Q: How does an antibody grip a site where exposed aromatic rings sit among charged side chains? It has to cover the greasy parts without stranding the charges. The target is the exclusion-determining protein from the Pseudomonas syringae group: MLNDTTDALRDPAYFSPGEGYEFFQQNAGKYLGIDTRNGTILYVHRIRKGQVDVVALTMDDWTNCEVEGTNIFRLYTKYSDVPRLEIKTPWAERWYDTIGAMKHKQYSTPRPFSMYVAEHIEKLERDNNIHIPKVS

The starting antibody Fv is: VH: EVQLVESGGDLVKPGGSLKLSCAASRFTLEDYSFSWVRQTPDKRLEWVATIGLFRGRQYYPDSVKGRFTISRDNAKNTLYLQMSSLRSEDTAMYYCARDNIITMDYWGQGTSVTVSS VL: DVVMTQTPLSLPVSLGDQASISCRSSQSVDDDDFEVPLHWYLQKPGQSPKVLMYKLTKRGSGVSDRFSGSGSGTDFTLKISRVEAEDLGVYFCSQQWGDHETFGAGTKLELK

Co-folded model of the target and the binder:
């Protein structure tokens, strides 16, 4: 479940996006969340039953973003396995502006966000009976 | 406890200019988007401007594009609406509102603008 | 621009009644792929508008569960299961497709 995966990764010090900064594309099994205070981004994509991609990003993990039309948001990552994230949202242009503004802010978390997420992956896999491949 | 206080509303002649202010207190302006919405004498609501957080993009409907400019001064915790080439149909109560992207979750009490000969 | 049409424009009620307010958009604001950008605001007498419902079905902070939102495509409905005095005022629907927001003309909920 998208909600089970995203809820398990919430923490005020790492990933606690405000209400307008989480989007679900339920029919495609996609979630993108942006924590504007911690500078963290979480992408979750349920590929099929039992297989879920989880991508954890900080500001240094991506290069640019774009909007196609009014509702397709894309984020280009530095991960060779997941070079591009894409989600449909009616707020795509507002997200583009928000993420662009975040590039000019300094952020930190107690430990690297990718390490925080990696430590939780095994628990997520067991609790949800899913497979979450490592991202590189 | 969050406060937005609009000011600068006045009686102006057609073709005139006016600058509205919206002072924010008890929260940091730069962390949010903001909008101006006006309520015309017939009580209809019309969105007139939005500015994204920090150095955000500005958005306007065609009815005011080119005549109105929204801006923010994060150091003063204040939002502005510069209006020019005012017309009688711009007569309204002007609200500033905090915009969390999906809704306007807090509104000020408004400032009244009347455009009349 | 998307035109939002509300009906009725005036809805006289007695306290305790059910009430239903309709909002229709001139083009679809509901895509099966994502959350619906359809909202409801309430403006009580002498006050500024306040968010009541957002993303079609979600209640704003402090909003009673007597309020519910539903709909799809171009047709949307706000329901009040039991009207109370604090519910009186003008209800506006809005949509936020793309970078523009447009409002319906409002429905005044008032006592008979």
């Amino acid at each position: 479940m998208l909600n089970d995966t995203t809820d398990a990764l919430r923490d005020p010090a790492y990933f606690s996006p405000g209400e307008g900064y989480e989007f679900f594309q339920q029919n495609a099994g996609k979630y993108l969340g942006i924590d504007t205070r911690n500078g963290t981004i979480l992408y979750v994509h349920r590929i099929r039953k039992g297989q879920v991609d989880v991508v954890a990003l900080t500001m240094d993990d991506w290069t640019n973003c774009e909007v196609e039309g009014t509702n397709i948001f894309r984020l280009y990552t530095k991960y060779s396995d997941v070079p591009r994230l894409e989600i449909k949202t009616p707020w795509a242009e507002r997200w583009y502006d928000t993420i662009g503004a975040m590039k000019h802010k300094q952020y930190s978390t107690p430990r690297p966000f990718s390490m925080y997420v990696a430590e939780h992956i095994e628990k997520l896999e067991r609790d949800n009976n899913i497979h979450i491949p490592k991202v590189s | 406890e969050v406060q937005l206080v609009e000011s600068g509303g006045d009686l102006v002649k057609p073709g005139g200019s006016l600058k509205l202010s919206c002072a924010a207190s008890r929260f940091t302006l730069e962390d949010y988007s903001f909008s101006w919405v006006r309520q015309t004498p017939d009580k209809r609501l019309e969105w007139v401007a939005t500015i994204g957080l920090f150095r955000g993009r500005q958005y306007y409907p065609d009815s005011v594009k080119g005549r109105f400019t929204i801006s923010r001064d994060n150091a003063k915790n204040t939002l502005y609406l510069q209006m020019s080439s005012l017309r009688s149909e711009d007569t309204a109560m002007y609200y500033c509102a905090r915009d969390n992207i999906i809704t306007m979750d807090y509104w000020g009490q408004g400032t009244s603008v009347t455009v009349s000969s | 621009d998307v035109v939002m049409t509300q009906t009725p424009l005036s809805l006289p009620v007695s306290l305790g009644d059910q009430a239903s307010i309709s909002c229709r958009s001139s083009q679809s604001v509901d895509d099966d792929d994502f959350e619906v950008p359809l909202h409801w605001y309430l403006q009580k007498p002498g006050q500024s508008p306040k968010v009541l419902m957002y993303k079609l079905t979600k209640r704003g902070s402090g909003v009673s569960d007597r309020f519910s939102g539903s709909g799809s495509g171009t047709d949307f409905t706000l329901k009040i299961s039991r009207v109370e005095a604090e519910d009186l005022g003008v209800y506006f629907c809005s949509q936020q497709w793309g970078d523009h927001e447009t409002f319906g003309a409002g429905t005044k909920l008032e006592l008979k």

A: Every structure and binding effect here comes from a prediction model, not a laboratory test. HC and LC mark the binder's heavy and light chains, each numbered sequentially, and residues without a prefix belong to the target. The parent is the best design so far.

Q: HC D31 forms a salt bridge with K105, HC I101 lies against Y21, W91 and R94, and LC G98 grazes P90. How would HC D31I/HC I101D/LC G98M change engagement?

A: It is predicted to weaken sharply, with no reliable placement of the binder. Burying a carboxylate among aromatic rings is a plausible cost, as is losing the salt bridge, but the swaps can't be separated.

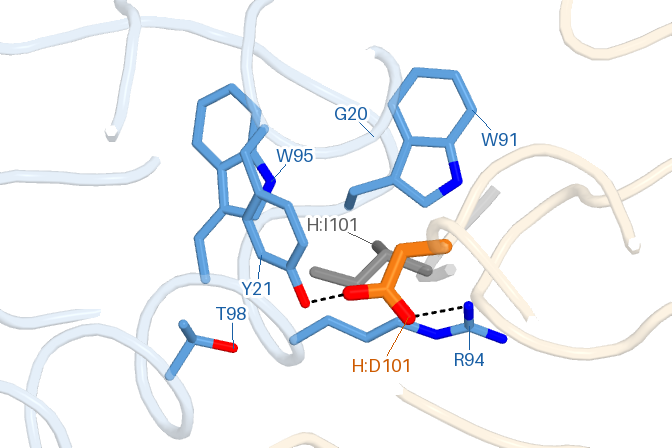
HC I101D near Y21, W91 and R94, with the old side chain gray, the new one orange and target residues blue. In every panel, a dashed line is a polar contact in that particular model; the text follows the consensus of the predictions, so the two can differ.

Q: Tell me whether LC G98L alone, at that glycine beside P90, affects binding.

A: It doesn't appear to in the model, so the parent stays. Leucine reaches T70 and some heavy-chain contacts shift, with no net benefit.

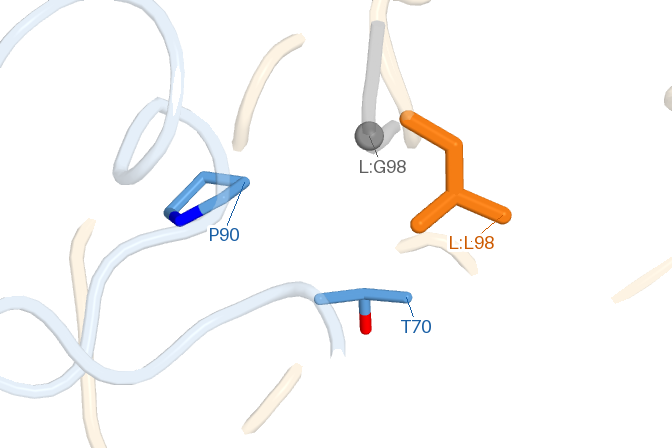
LC G98L beside target T70 and P90.

Q: HC L53 rests on Y21 and T98. Before I put HC L53G on the order sheet, does it hurt?

A: Yes, predicted binding suffers badly. Glycine only brushes D97, and HC R57 and HC Y59 lose their packing. Removing the side chain probably both reduces burial and loosens the loop.

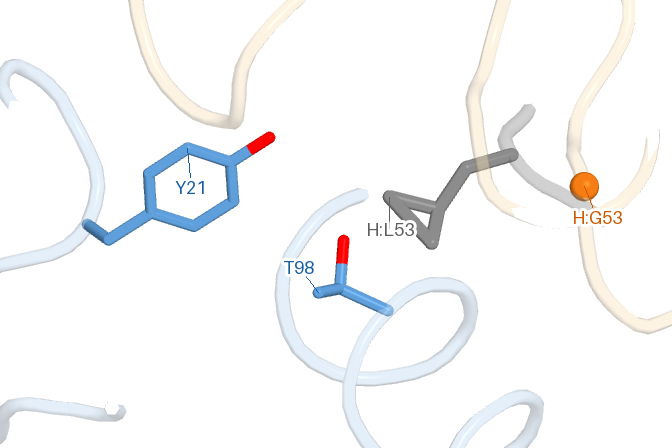
HC L53G with target Y21 and T98.

Q: HC G52 has no steady contact, LC D32 makes a backbone hydrogen bond to N27, and LC D33 pairs with K88. What would HC G52F/LC D32S/LC D33Y do to engagement?

A: It strengthens predicted engagement, and this variant becomes the parent. Phenylalanine lies across E93, R94 and D97. Serine keeps the N27 bond, while tyrosine gives up the salt bridge, stays against K88 and adds a backbone hydrogen bond to Q25. Filling empty space along the helix may help, though no single swap can claim the gain.

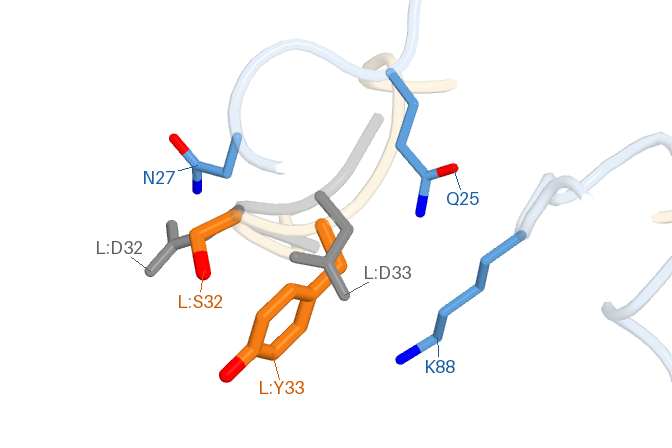
LC D32S/LC D33Y with target Q25, N27 and K88.

Q: HC F52 now covers that helix, HC I101 nestles among Y21, W91, R94, W95 and T98, and LC G98's backbone bonds to P90 and R94. Does HC F52Y/HC I101L/LC G98Y affect binding?

A: It seems to: modelled binding weakens greatly. HC Y52 keeps the same partners, but leucine trades W91 for I34, and LC Y98 loses both bonds. Side-chain shape and backbone fit could both be responsible.

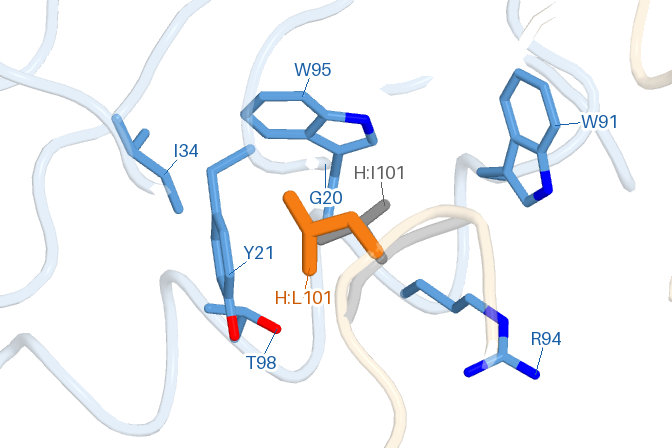
HC I101L among target Y21, I34, W91 and W95.

Q: HC I102 touches G20 and W91. Would ordering HC I102V cost any binding?

A: No, it is actually predicted to help, and it is carried forward. Valine keeps only W91. LC K55 gains a hydrogen bond to E22's backbone, and LC S61 replaces LC Y54 in bonding to E19. Trimming one carbon may let the light chain settle better.

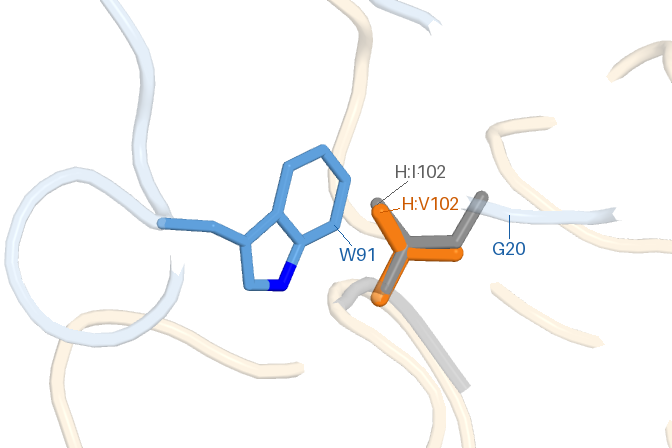
HC I102V beside target G20 and W91.

Q: HC L53 meets D97 and A101, HC I101 occupies its aromatic pocket, and LC E35 contacts F23 and F24. How would HC L53I/HC I101W/LC E35H change engagement?

A: Computed engagement falls steeply, and no trustworthy arrangement emerges. Tryptophan may overfill the pocket, but there are no contacts to confirm that.

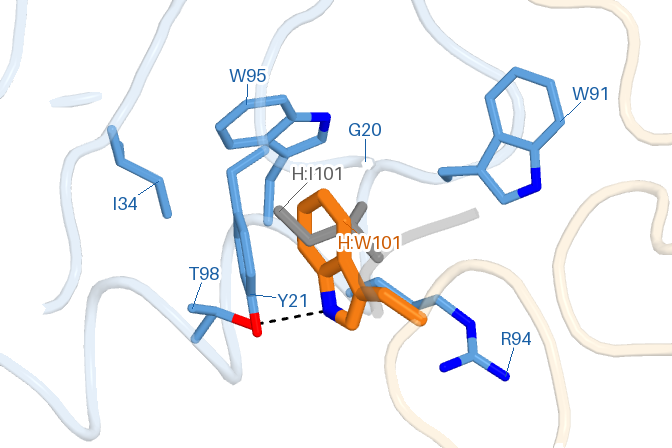
HC I101W among target Y21, W91, R94 and W95.

Q: LC V36 only skims W91. Tell me whether LC V36A matters.

A: It seems to: predicted binding weakens. Alanine still skims W91, and HC N100 loses its packing against G20. The contacts explain little, though valine may support its loop's shape.

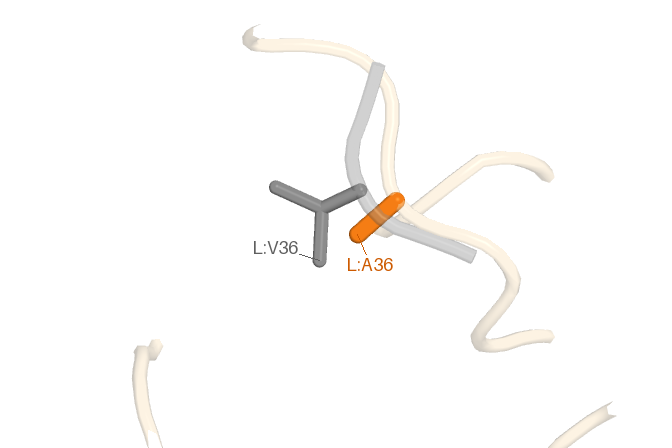
LC V36A, with no target residue near enough to draw.

Q: HC D99 forms a salt bridge with R94, HC I101 fills the pocket, and LC Y33 contacts Q25 and K88. Does HC D99I/HC I101F/LC Y33D hurt?

A: Yes, binding is expected to suffer. The salt bridge disappears, phenylalanine misses W91 and T98, and aspartate only rests against Q25. Any of these losses could contribute.

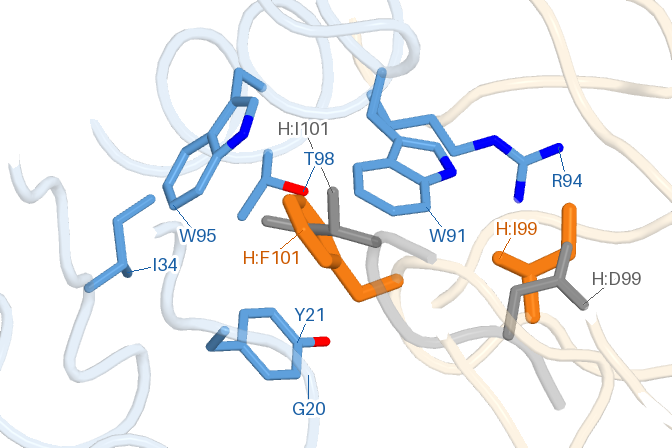
HC D99I/HC I101F with target Y21, W91, R94 and T98.

Q: HC F54 spans D97, G100, A101 and H104. How would HC F54H change engagement?

A: It weakens engagement in the model. Histidine keeps the first three partners, including the backbone bond to D97, but loses H104. A smaller, more polar ring probably covers this helical face less well.

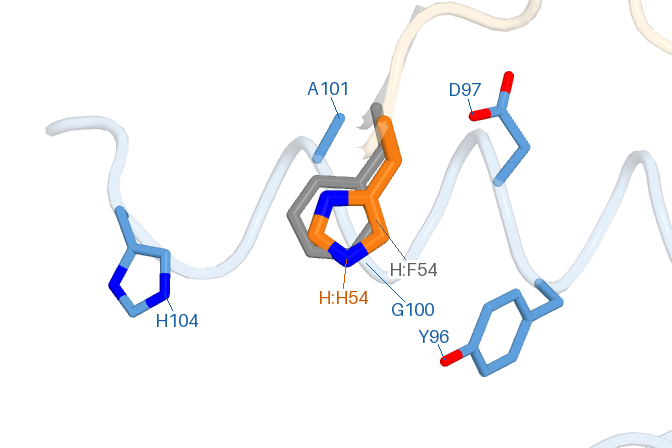
HC F54H along target D97, G100, A101 and H104.

Q: HC S35 grazes R94, HC I101 sits against Y21 and W91, and LC Y33 meets Q25 and K88. Does HC S35N/HC I101Y/LC Y33V affect binding?

A: It seems to: predicted binding is far weaker, with no dependable docking. Crowding by tyrosine is plausible, but the other swaps remain suspects.

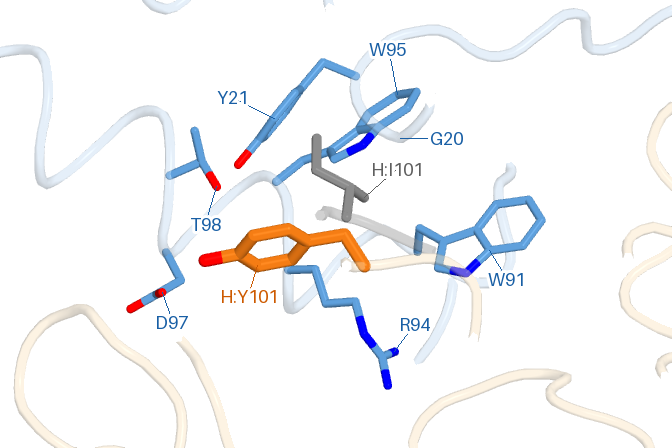
HC I101Y among target Y21, W91, R94 and W95.

Q: LC G60 lightly touches E19. Before I order LC G60A, does it hurt?

A: No, it's predicted to be essentially neutral, and the parent stays. Alanine touches E19 just as lightly, so its methyl apparently finds little to cover.

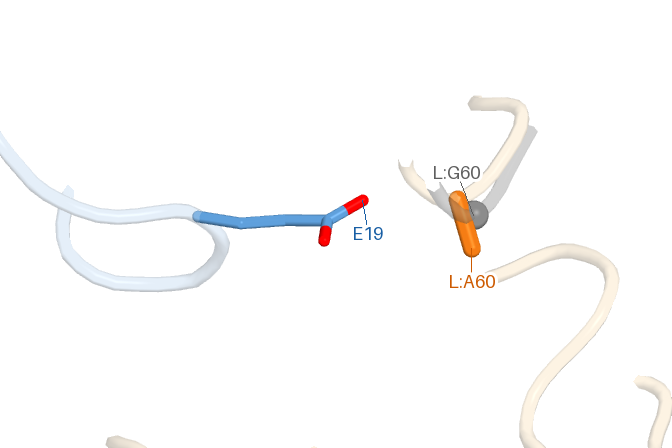
LC G60A near target E19.

Q: HC F52 covers E93, R94 and D97. HC N100 bonds to E19's backbone and touches G20 and Y21, while LC Y54 brushes E19 and G20. What would HC F52I/HC N100R/LC Y54R do?

A: It greatly weakens modelled engagement. LC R54 gains a salt bridge with E19, but HC R100 loses the bond to that residue and isoleucine leaves E93 and R94. HC L53 and HC F54 also lose their backbone bonds to D97. One new charge pair apparently cannot repay a disturbed fit along the helix.

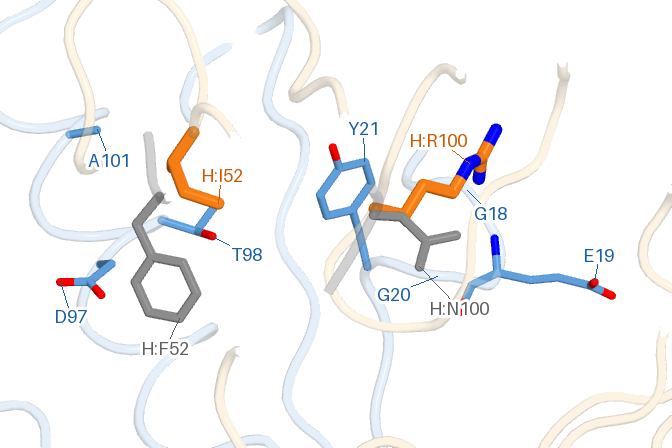
HC F52I/HC N100R with target E19, Y21, D97 and T98.

Q: HC L53 contacts D97 and A101, HC R57 pairs with E93, and LC F34 covers N71, K88, T89 and P90. Tell me whether HC L53A/HC R57K/LC F34G affects binding.

A: It isn't predicted to, so the parent stands. Lysine and glycine make only faint contact, but LC Y33 picks up N71 and T89, perhaps standing in for the missing ring. Alanine retains the backbone bond to D97. It may restrain the loop better than glycine at HC position 53, although those variants have different parents.

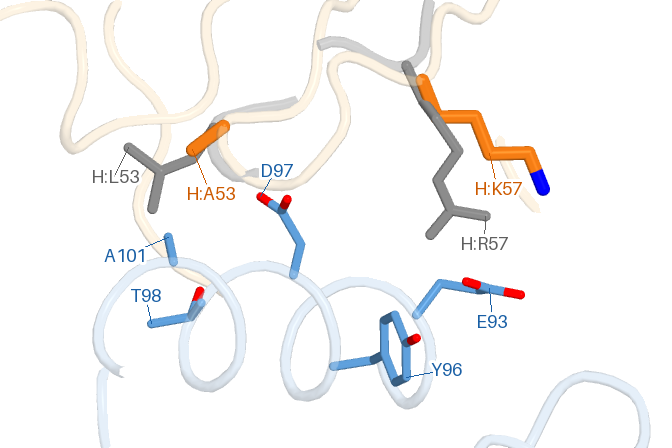
HC L53A/HC R57K near target E93, D97 and A101.

Q: HC Q58 has no stable contact, HC D99 pairs with R94, and HC N100 meets E19, G20 and Y21. Does HC Q58T/HC D99A/HC N100T hurt?

A: No, computed binding is about the same, and the swaps aren't kept. The R94 salt bridge and E19 hydrogen bond go, but HC T100 still covers G20 and Y21, and HC V102 gains G20. Those polar bonds may barely repay the cost of shedding water.

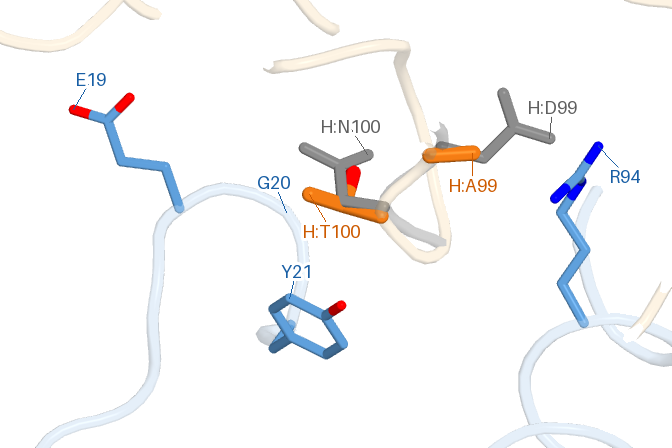
HC D99A/HC N100T with target E19, G20, Y21 and R94.

Q: Which design comes out best overall?

A: The one carrying HC G52F/HC I102V/LC D32S/LC D33Y, predicted to bind far better than the start, with a confidently modelled interface: VH: EVQLVESGGDLVKPGGSLKLSCAASRFTLEDYSFSWVRQTPDKRLEWVATIFLFRGRQYYPDSVKGRFTISRDNAKNTLYLQMSSLRSEDTAMYYCARDNIVTMDYWGQGTSVTVSS VL: DVVMTQTPLSLPVSLGDQASISCRSSQSVDDSYFEVPLHWYLQKPGQSPKVLMYKLTKRGSGVSDRFSGSGSGTDFTLKISRVEAEDLGVYFCSQQWGDHETFGAGTKLELK

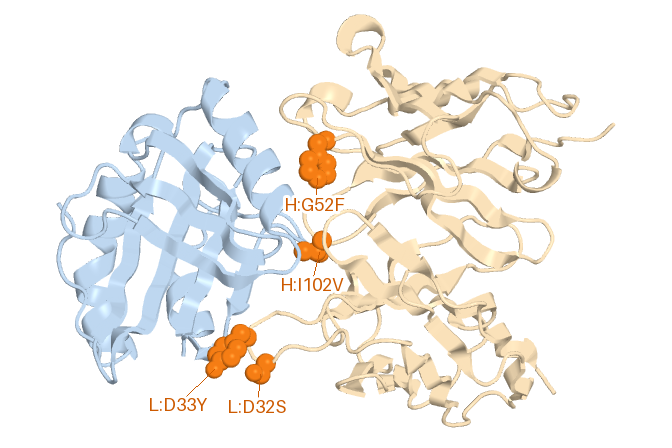
The final complex, with the target pale blue, the binder pale orange and side chains that differ from the start as orange spheres.

Q: So what does this target want from a binder?

A: The predictions favor compact, branched hydrophobic side chains at the center: isoleucine at HC 101 among Y21, W91, R94 and W95, and valine at HC 102 against W91. Along the helix they favor phenylalanine at HC 54 and probably HC 52, with backbone hydrogen bonds to D97. On the light chain they favor keeping LC V36 and, less certainly, an aromatic ring near N71 and K88.

Avoid glycine at HC 53 and histidine at HC 54. Be wary of charge, bulk or altered branching at HC 101, since every variant changed there is predicted to bind worse, though always alongside other swaps. The salt bridges to E93 and R94 look more negotiable than close packing.